# Side-chain changes in a minibinder for a mycolicibacterial OsmC family protein

The starting design is an 87-residue minibinder directed at an OsmC family protein from Mycolicibacterium.

Target sequence: MRRTPAVWGIQLSSLRLELEVDFDLRGFLDLDDSVRPGAKQIRVRVHVSSPTASVEQLHDLTDAVQERSPIRDTLANPVDVATTLVTQLP

Starting binder: EKETITFSARQDPDDPNRVRFHGTLTQNSDGLDFALALERAYKHAMKRMDAAGGRVKFRTLEKVEERLEKKGGDPPVDVEVDEKIEE

Here is the predicted structure of the unmutated complex.
Amino acid sequence: MRRTPAVWGIQLSSLRLELEVDFDLRGFLDLDDSVRPGAKQIRVRVHVSSPTASVEQLHDLTDAVQERSPIRDTLANPVDVATTLVTQLP
Amino acid sequence: EKETITFSARQDPDDPNRVRFHGTLTQNSDGLDFALALERAYKHAMKRMDAAGGRVKFRTLEKVEERLEKKGGDPPVDVEVDEKIEE
Repeated sequence: MRRTPAVWGIQLSSLRLELEVDFDLRGFLDLDDSVRPGAKQIRVRVHVSSPTASVEQLHDLTDAVQERSPIRDTLANPVDVATTLVTQLP
Repeated sequence: EKETITFSARQDPDDPNRVRFHGTLTQNSDGLDFALALERAYKHAMKRMDAAGGRVKFRTLEKVEERLEKKGGDPPVDVEVDEKIEE
């Protein structure tokens, strides 16, 4: 079940999301096998304003929205990835 | 109604092996959908990182080849990408 500001009864007047992602180029560019290729860290900064909500309400809303984000959850937790090679038989 | 998306990639000045991708998504309108905006921000960041990764690899290979010809040199990557998208 998806949660939104309207479900929480909170009106937002502005929203700005900043995302930063760090990579180690030794892994990203395949220069060092001991360094994994993926992102080292993802950081999110949320800038939000509301004519009616308190800071605590905005904090709770932000936590709830982040917790239920499918993409954030996929990035933040291990995901089993199975690969099957399918070729044409000679 | 207006949504602004920015994207940049910069080599970390303190660590030449690190590239930092930075993206923003801004919405200034009534009826904002925080959950949707968050998902779109993640999606845009992932899409831009994938596209920028190709440009980073290309620039890195050119600089490595140049350094081999000069027999030396330090940061292997010099990345600078700026984008702004309005919808």

The binder's second strand pairs through backbone hydrogen bonds with the target strand running from Leu15 to Phe23. Its first helix lies alongside, setting Phe34, Leu38 and Tyr42 against largely hydrophobic surfaces of the target's strands and helices, then continuing toward target Phe28 and Leu29. All structures and binding outcomes described here are computed rather than measured. Each round alters the reference, meaning the best binder so far.

Round 1. F21Q/G53M is computed to be favorable and becomes the reference. Binder Gln21 keeps the backbone bond to target Val21 but gives up the phenylalanine's packing on target Phe23. In the helix, Met53 reaches target Phe23 and Phe28, where glycine only grazed Phe28. This added hydrophobic cover may outweigh the loss, although neither substitution is tested alone.

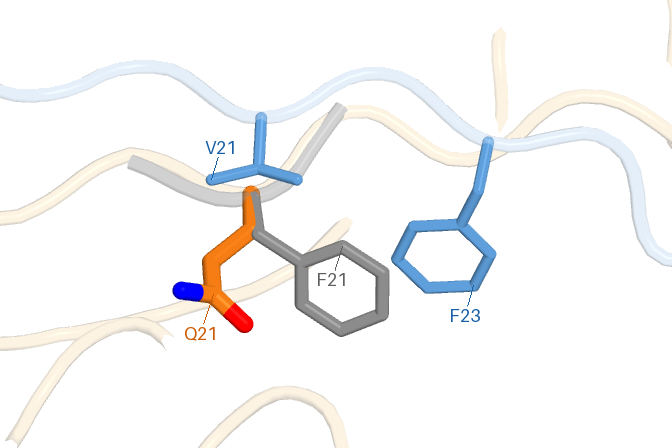
F21Q beside target Val21 and Phe23, with the old side chain gray, the new one orange and target residues blue. Here and below, any dashes link polar atoms that lie close in one sampled model; a bond that most other predictions lack is treated as absent in the text.

Round 2. The calculation strongly disfavors N17D/L32R/A41N, which yields no reliable bound structure. In the reference, binder Asn17 lies against target Arg26, Leu32 against target Leu12 and Ser14, and Ala41 against target Leu17 and Leu19. Placing charged or polar groups at the latter two leucine-lined sites is a plausible cost.

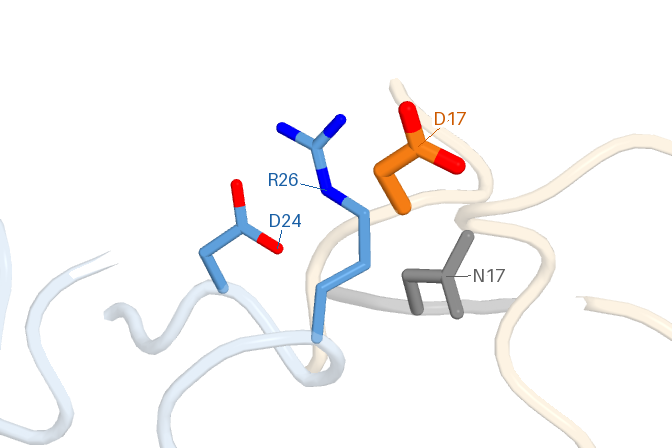
N17D with target Asp24 and Arg26.

Round 3. T26D/Y42Q is expected to be a much weaker binder, and its placement is uncertain. Binder Thr26 hardly meets the target, whereas Tyr42 fits among target Leu19, Val44, Ile71, Arg72 and Leu75 and hydrogen-bonds to Gln66. Glutamine cannot supply the same broad ring surface, making it the likelier culprit.

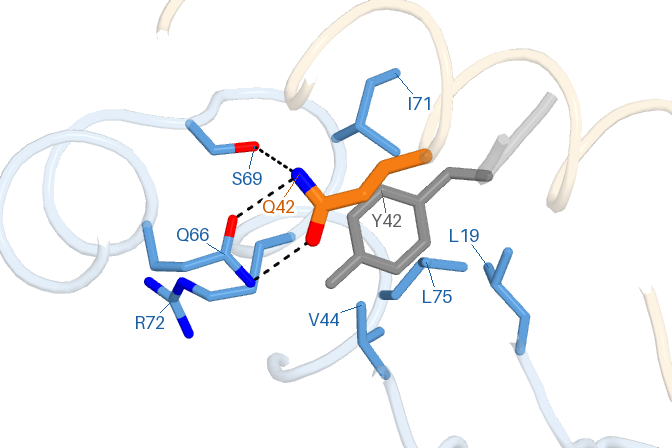
Y42Q with target Leu19, Val44, Gln66, Ser69, Ile71, Arg72 and Leu75.

Round 4. R18E/N28D/A37L is computed to be highly unfavorable, with no dependable pose. Binder Arg18 sits near the like charge of target Lys40, so glutamate might seem suitable. Binder Asn28 only brushes target Ser13, and Ala37 target Leu15 and Leu17. These sparse contacts do not explain the result.

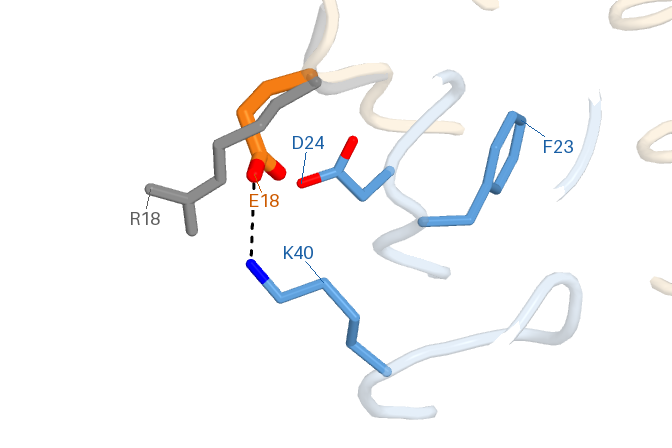
R18E with target Phe23, Asp24 and Lys40.

Round 5. L25K/Y42F/M46N is heavily disfavored, and the calculation again cannot place the binder confidently. Phe42 lacks the hydroxyl for bonding to target Gln66, Asn46 replaces a methionine resting on target Leu75, and Lys25 brings charge to the strand position paired with target Leu17. Any of these could contribute.

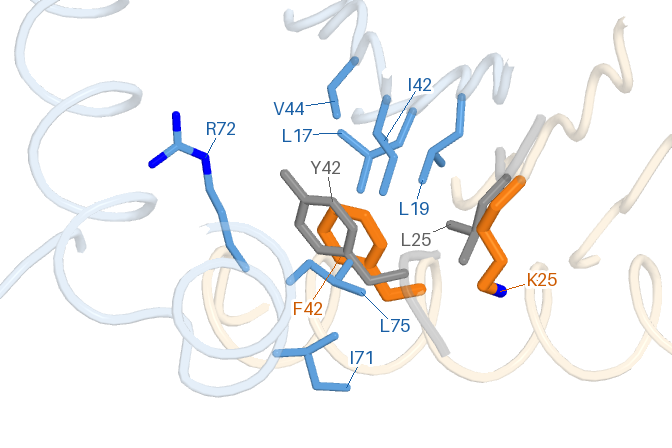
Y42F and L25K with target Leu17, Leu19, Ile42, Val44, Ile71, Arg72 and Leu75.

Round 6. V19L/F34M is expected to be a stronger binder and is carried forward. Binder Leu19 retains the backbone bond to target Phe23 and contact with Leu25, and now also packs against Phe23. Binder Met34 occupies the pocket of target Leu12, Leu15, Leu61, Thr62 and Val65, touching Val48 in place of Val46. Better hydrophobic fit at either site may offset the contacts binder Glu39 loses around target Pro70 and Ile71.

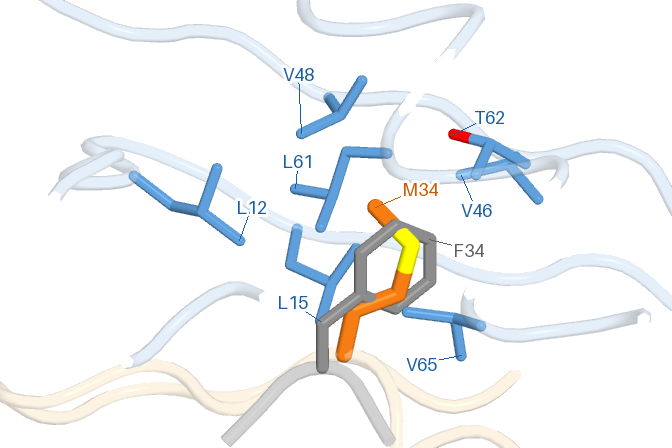
F34M with target Leu12, Leu15, Val46, Val48, Leu61, Thr62 and Val65.

Round 7. E39L/A45S is computed to be very unfavorable. Binder Leu39 packs on target Ile71 more fully than the glutamate does, while Ser45, like alanine, only skims target Leu19. Visible contacts offer little explanation, though leucine cannot form side-chain hydrogen bonds and serine is a poorer helix former than alanine.

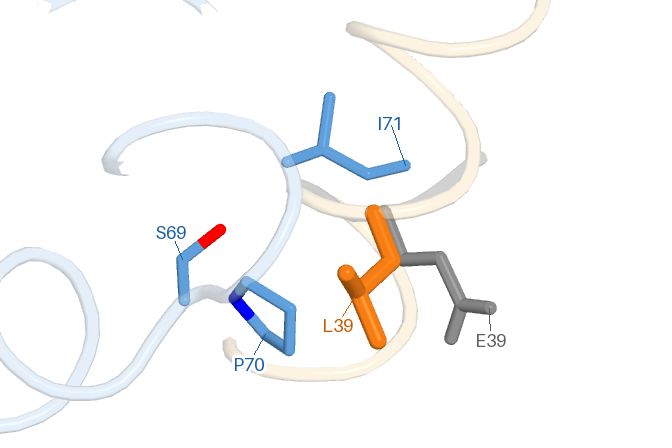
E39L with target Ser69, Pro70 and Ile71.

Round 8. The calculation disfavors T24E/T26W. Both binder threonines barely reach the target. Their replacements pack against target Arg16, and Glu24 forms a salt bridge with it, but also approaches target Glu18. Repulsion on this mixed-charge surface may cancel the benefit.

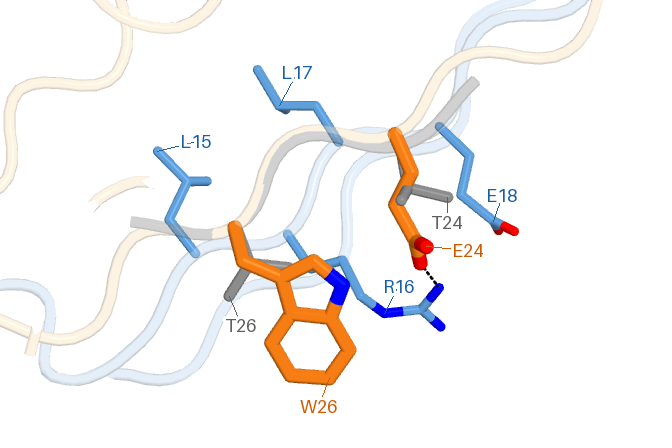
T24E and T26W with target Leu15, Arg16, Leu17 and Glu18.

Round 9. G23A/L25V is expected to bind more weakly. Binder positions 23 and 25 keep their backbone bonds to target Leu19 and Leu17, respectively. The contacts do not account for the decline; an added methyl group and a shorter, branched side chain may disturb packing beside the paired strands.

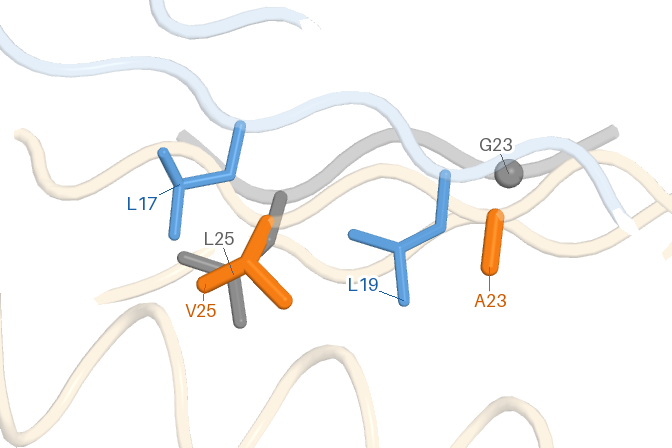
G23A and L25V with target Leu17 and Leu19.

Round 10. N17A/G31N/A41G is computed to be about neutral, so the reference stands. Binder Ala17 preserves the backbone bond to target Leu25 and contact with Arg26, suggesting that the asparagine side chain is dispensable. Position 31 stays clear of the target. Gly41 loosens contact with target Leu19, perhaps balanced by new salt bridges from binder Asp15 to target Arg26 and binder Arg18 to target Asp24.

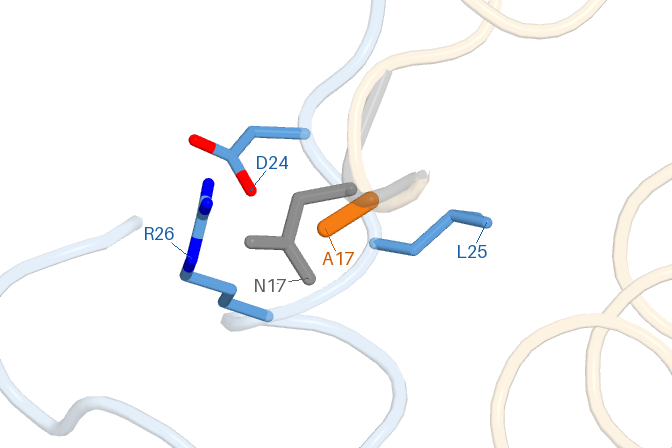
N17A with target Asp24, Leu25 and Arg26.

Round 11. L19Q/R20V is strongly disfavored by the calculation. Binder Gln19 keeps leucine's contacts but puts a polar amide against target Phe23 and Leu25. Binder Val20 touches target Glu20 and escapes the nearby charge of target Arg43, yet forfeits the salt bridge to target Asp22. Both the amide's setting and the lost bridge could be costly.

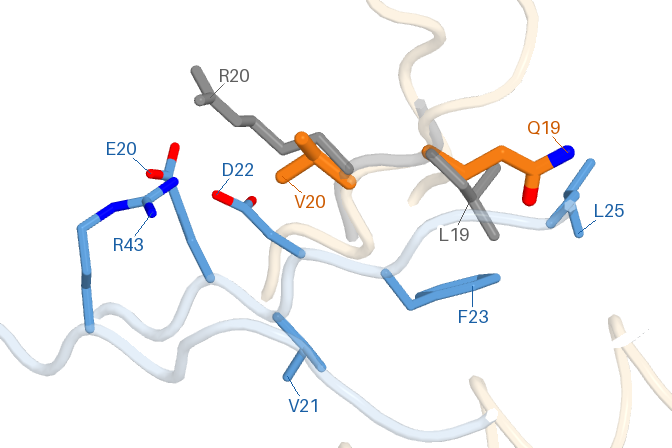
L19Q and R20V with target Glu20, Val21, Asp22, Phe23, Leu25 and Arg43.

Round 12. L19F/L32K is expected to be a far weaker binder. Binder Phe19 meets the same target residues as leucine, but Lys32 loses the leucine's hold on the target stretch from Leu12 to Leu15. That loss is the clearest explanation, although a poor fit of the ring remains possible.

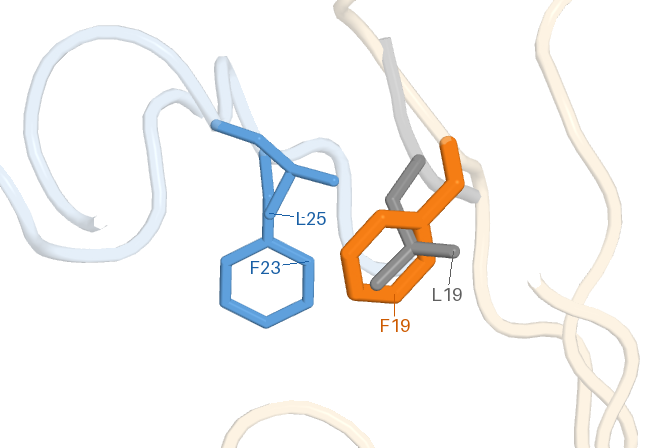
L19F with target Phe23 and Leu25.

Round 13. The calculation favors R18T/S29G/M49I, which becomes the reference. Where arginine made only glancing contact, binder Thr18 packs on target Asp22 and Lys40 and hydrogen-bonds to the lysine. Gly29 adds a backbone bond to target Ser13, perhaps because glycine lets the loop bend more freely. Ile49 touches target Val21 as well as the Phe23 that methionine reached. Credit cannot be divided among them.

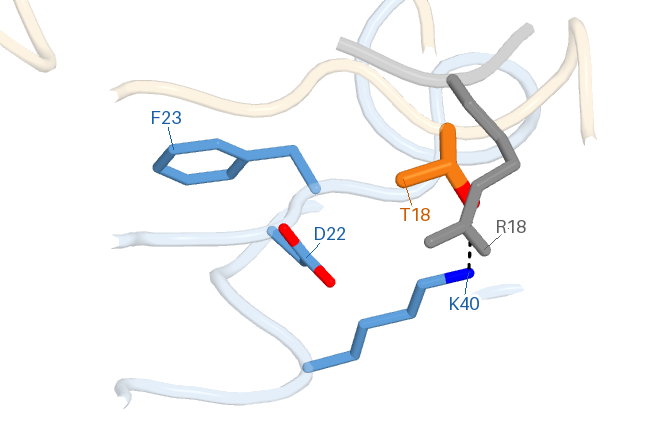
R18T with target Asp22, Phe23 and Lys40.

Round 14. Q27F/G31N/M46L is computed to be unfavorable. Binder Phe27 keeps its backbone bond and adds packing on target Leu15 and Leu17. Leu46 still meets target Leu75, and Asn31 makes no lasting contact. However, binder Gly29 loses its bond to target Ser13 and binder Met34 its contact with target Leu15, suggesting that the ring displaces its neighbors.

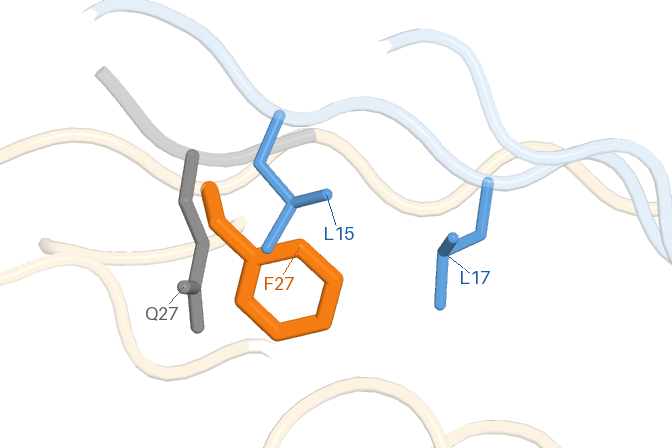
Q27F with target Leu15 and Leu17.

Round 15. Q27F/M34A is expected to bind much more weakly. Binder Phe27 again packs on target Leu15, and the Gly29 bond again disappears. Binder Ala34 reaches only target Leu12 and Leu61, abandoning Leu15, Val48, Thr62 and Val65. The underfilled pocket probably explains why the decline exceeds that of round 14.

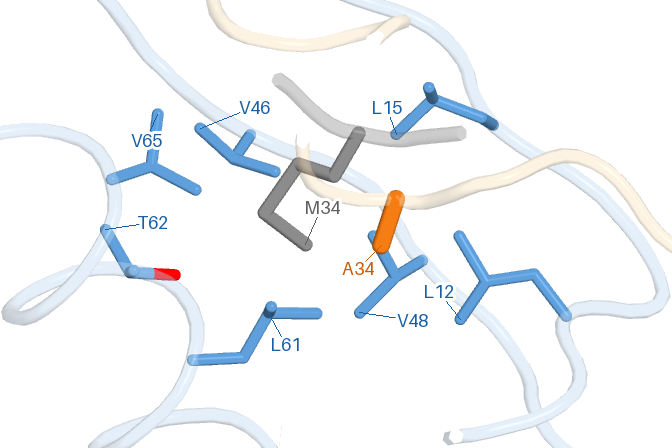
M34A with target Leu12, Leu15, Val46, Val48, Leu61, Thr62 and Val65.

Round 16. T24V/A41G/K57G is disfavored by the calculation. Binder Val24 gains packing on target Arg16, but Gly41 withdraws from target Leu17 and Leu19, and Gly57 gives up most of lysine's contact with target Phe28 and Leu29. Since A41G appears in the neutral round 10, the loss at position 57, or two helix-loosening glycines together, may matter more.

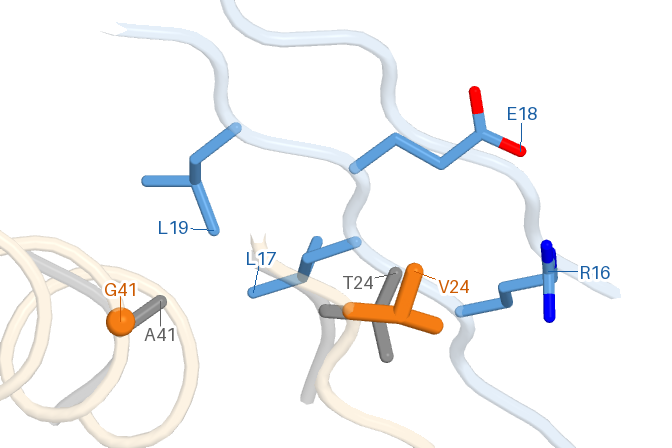
T24V and A41G with target Arg16, Leu17, Glu18 and Leu19.

The best design is the reference from round 13, carrying R18T/V19L/F21Q/S29G/F34M/M49I/G53M. It is expected to be a much stronger binder than the starting design, and its interface is predicted with confidence.

Final binder: EKETITFSARQDPDDPNTLRQHGTLTQNGDGLDMALALERAYKHAMKRIDAAMGRVKFRTLEKVEERLEKKGGDPPVDVEVDEKIEE

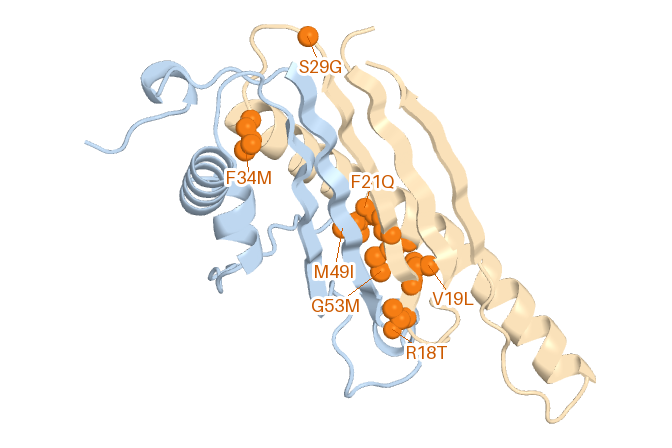
The final complex, with the target pale blue, the binder pale orange and side chains differing from the start shown as orange spheres.

For this target, the predictions favor backbone pairing along binder positions 17 to 29, backed by a hydrophobic helix face. On the strand and adjoining loop, they favor a small hydrogen-bonding Thr18 near target Lys40, aliphatic Leu19 against target Phe23 and Leu25, Arg20 opposite target Asp22, flexible Gly29, and Leu32 over target Leu12 to Leu15. On the helix, Met34 fills the pocket around target Leu61 and Val65, while Tyr42 combines ring packing with a bond to target Gln66. Leu38, Met46, Ile49 and Met53 extend the nonpolar surface, Glu39 bonds to target Ser69, and Lys57 lies over target Phe28 and Leu29.

Because the substitutions come in groups, these preferences remain inferences. The predictions argue against polar groups at hydrophobic sites, shrinking positions 34, 42 or 57, and a bulky ring at position 27. They also suggest that a new contact is worth little if it costs an established backbone bond or leaves a pocket unfilled.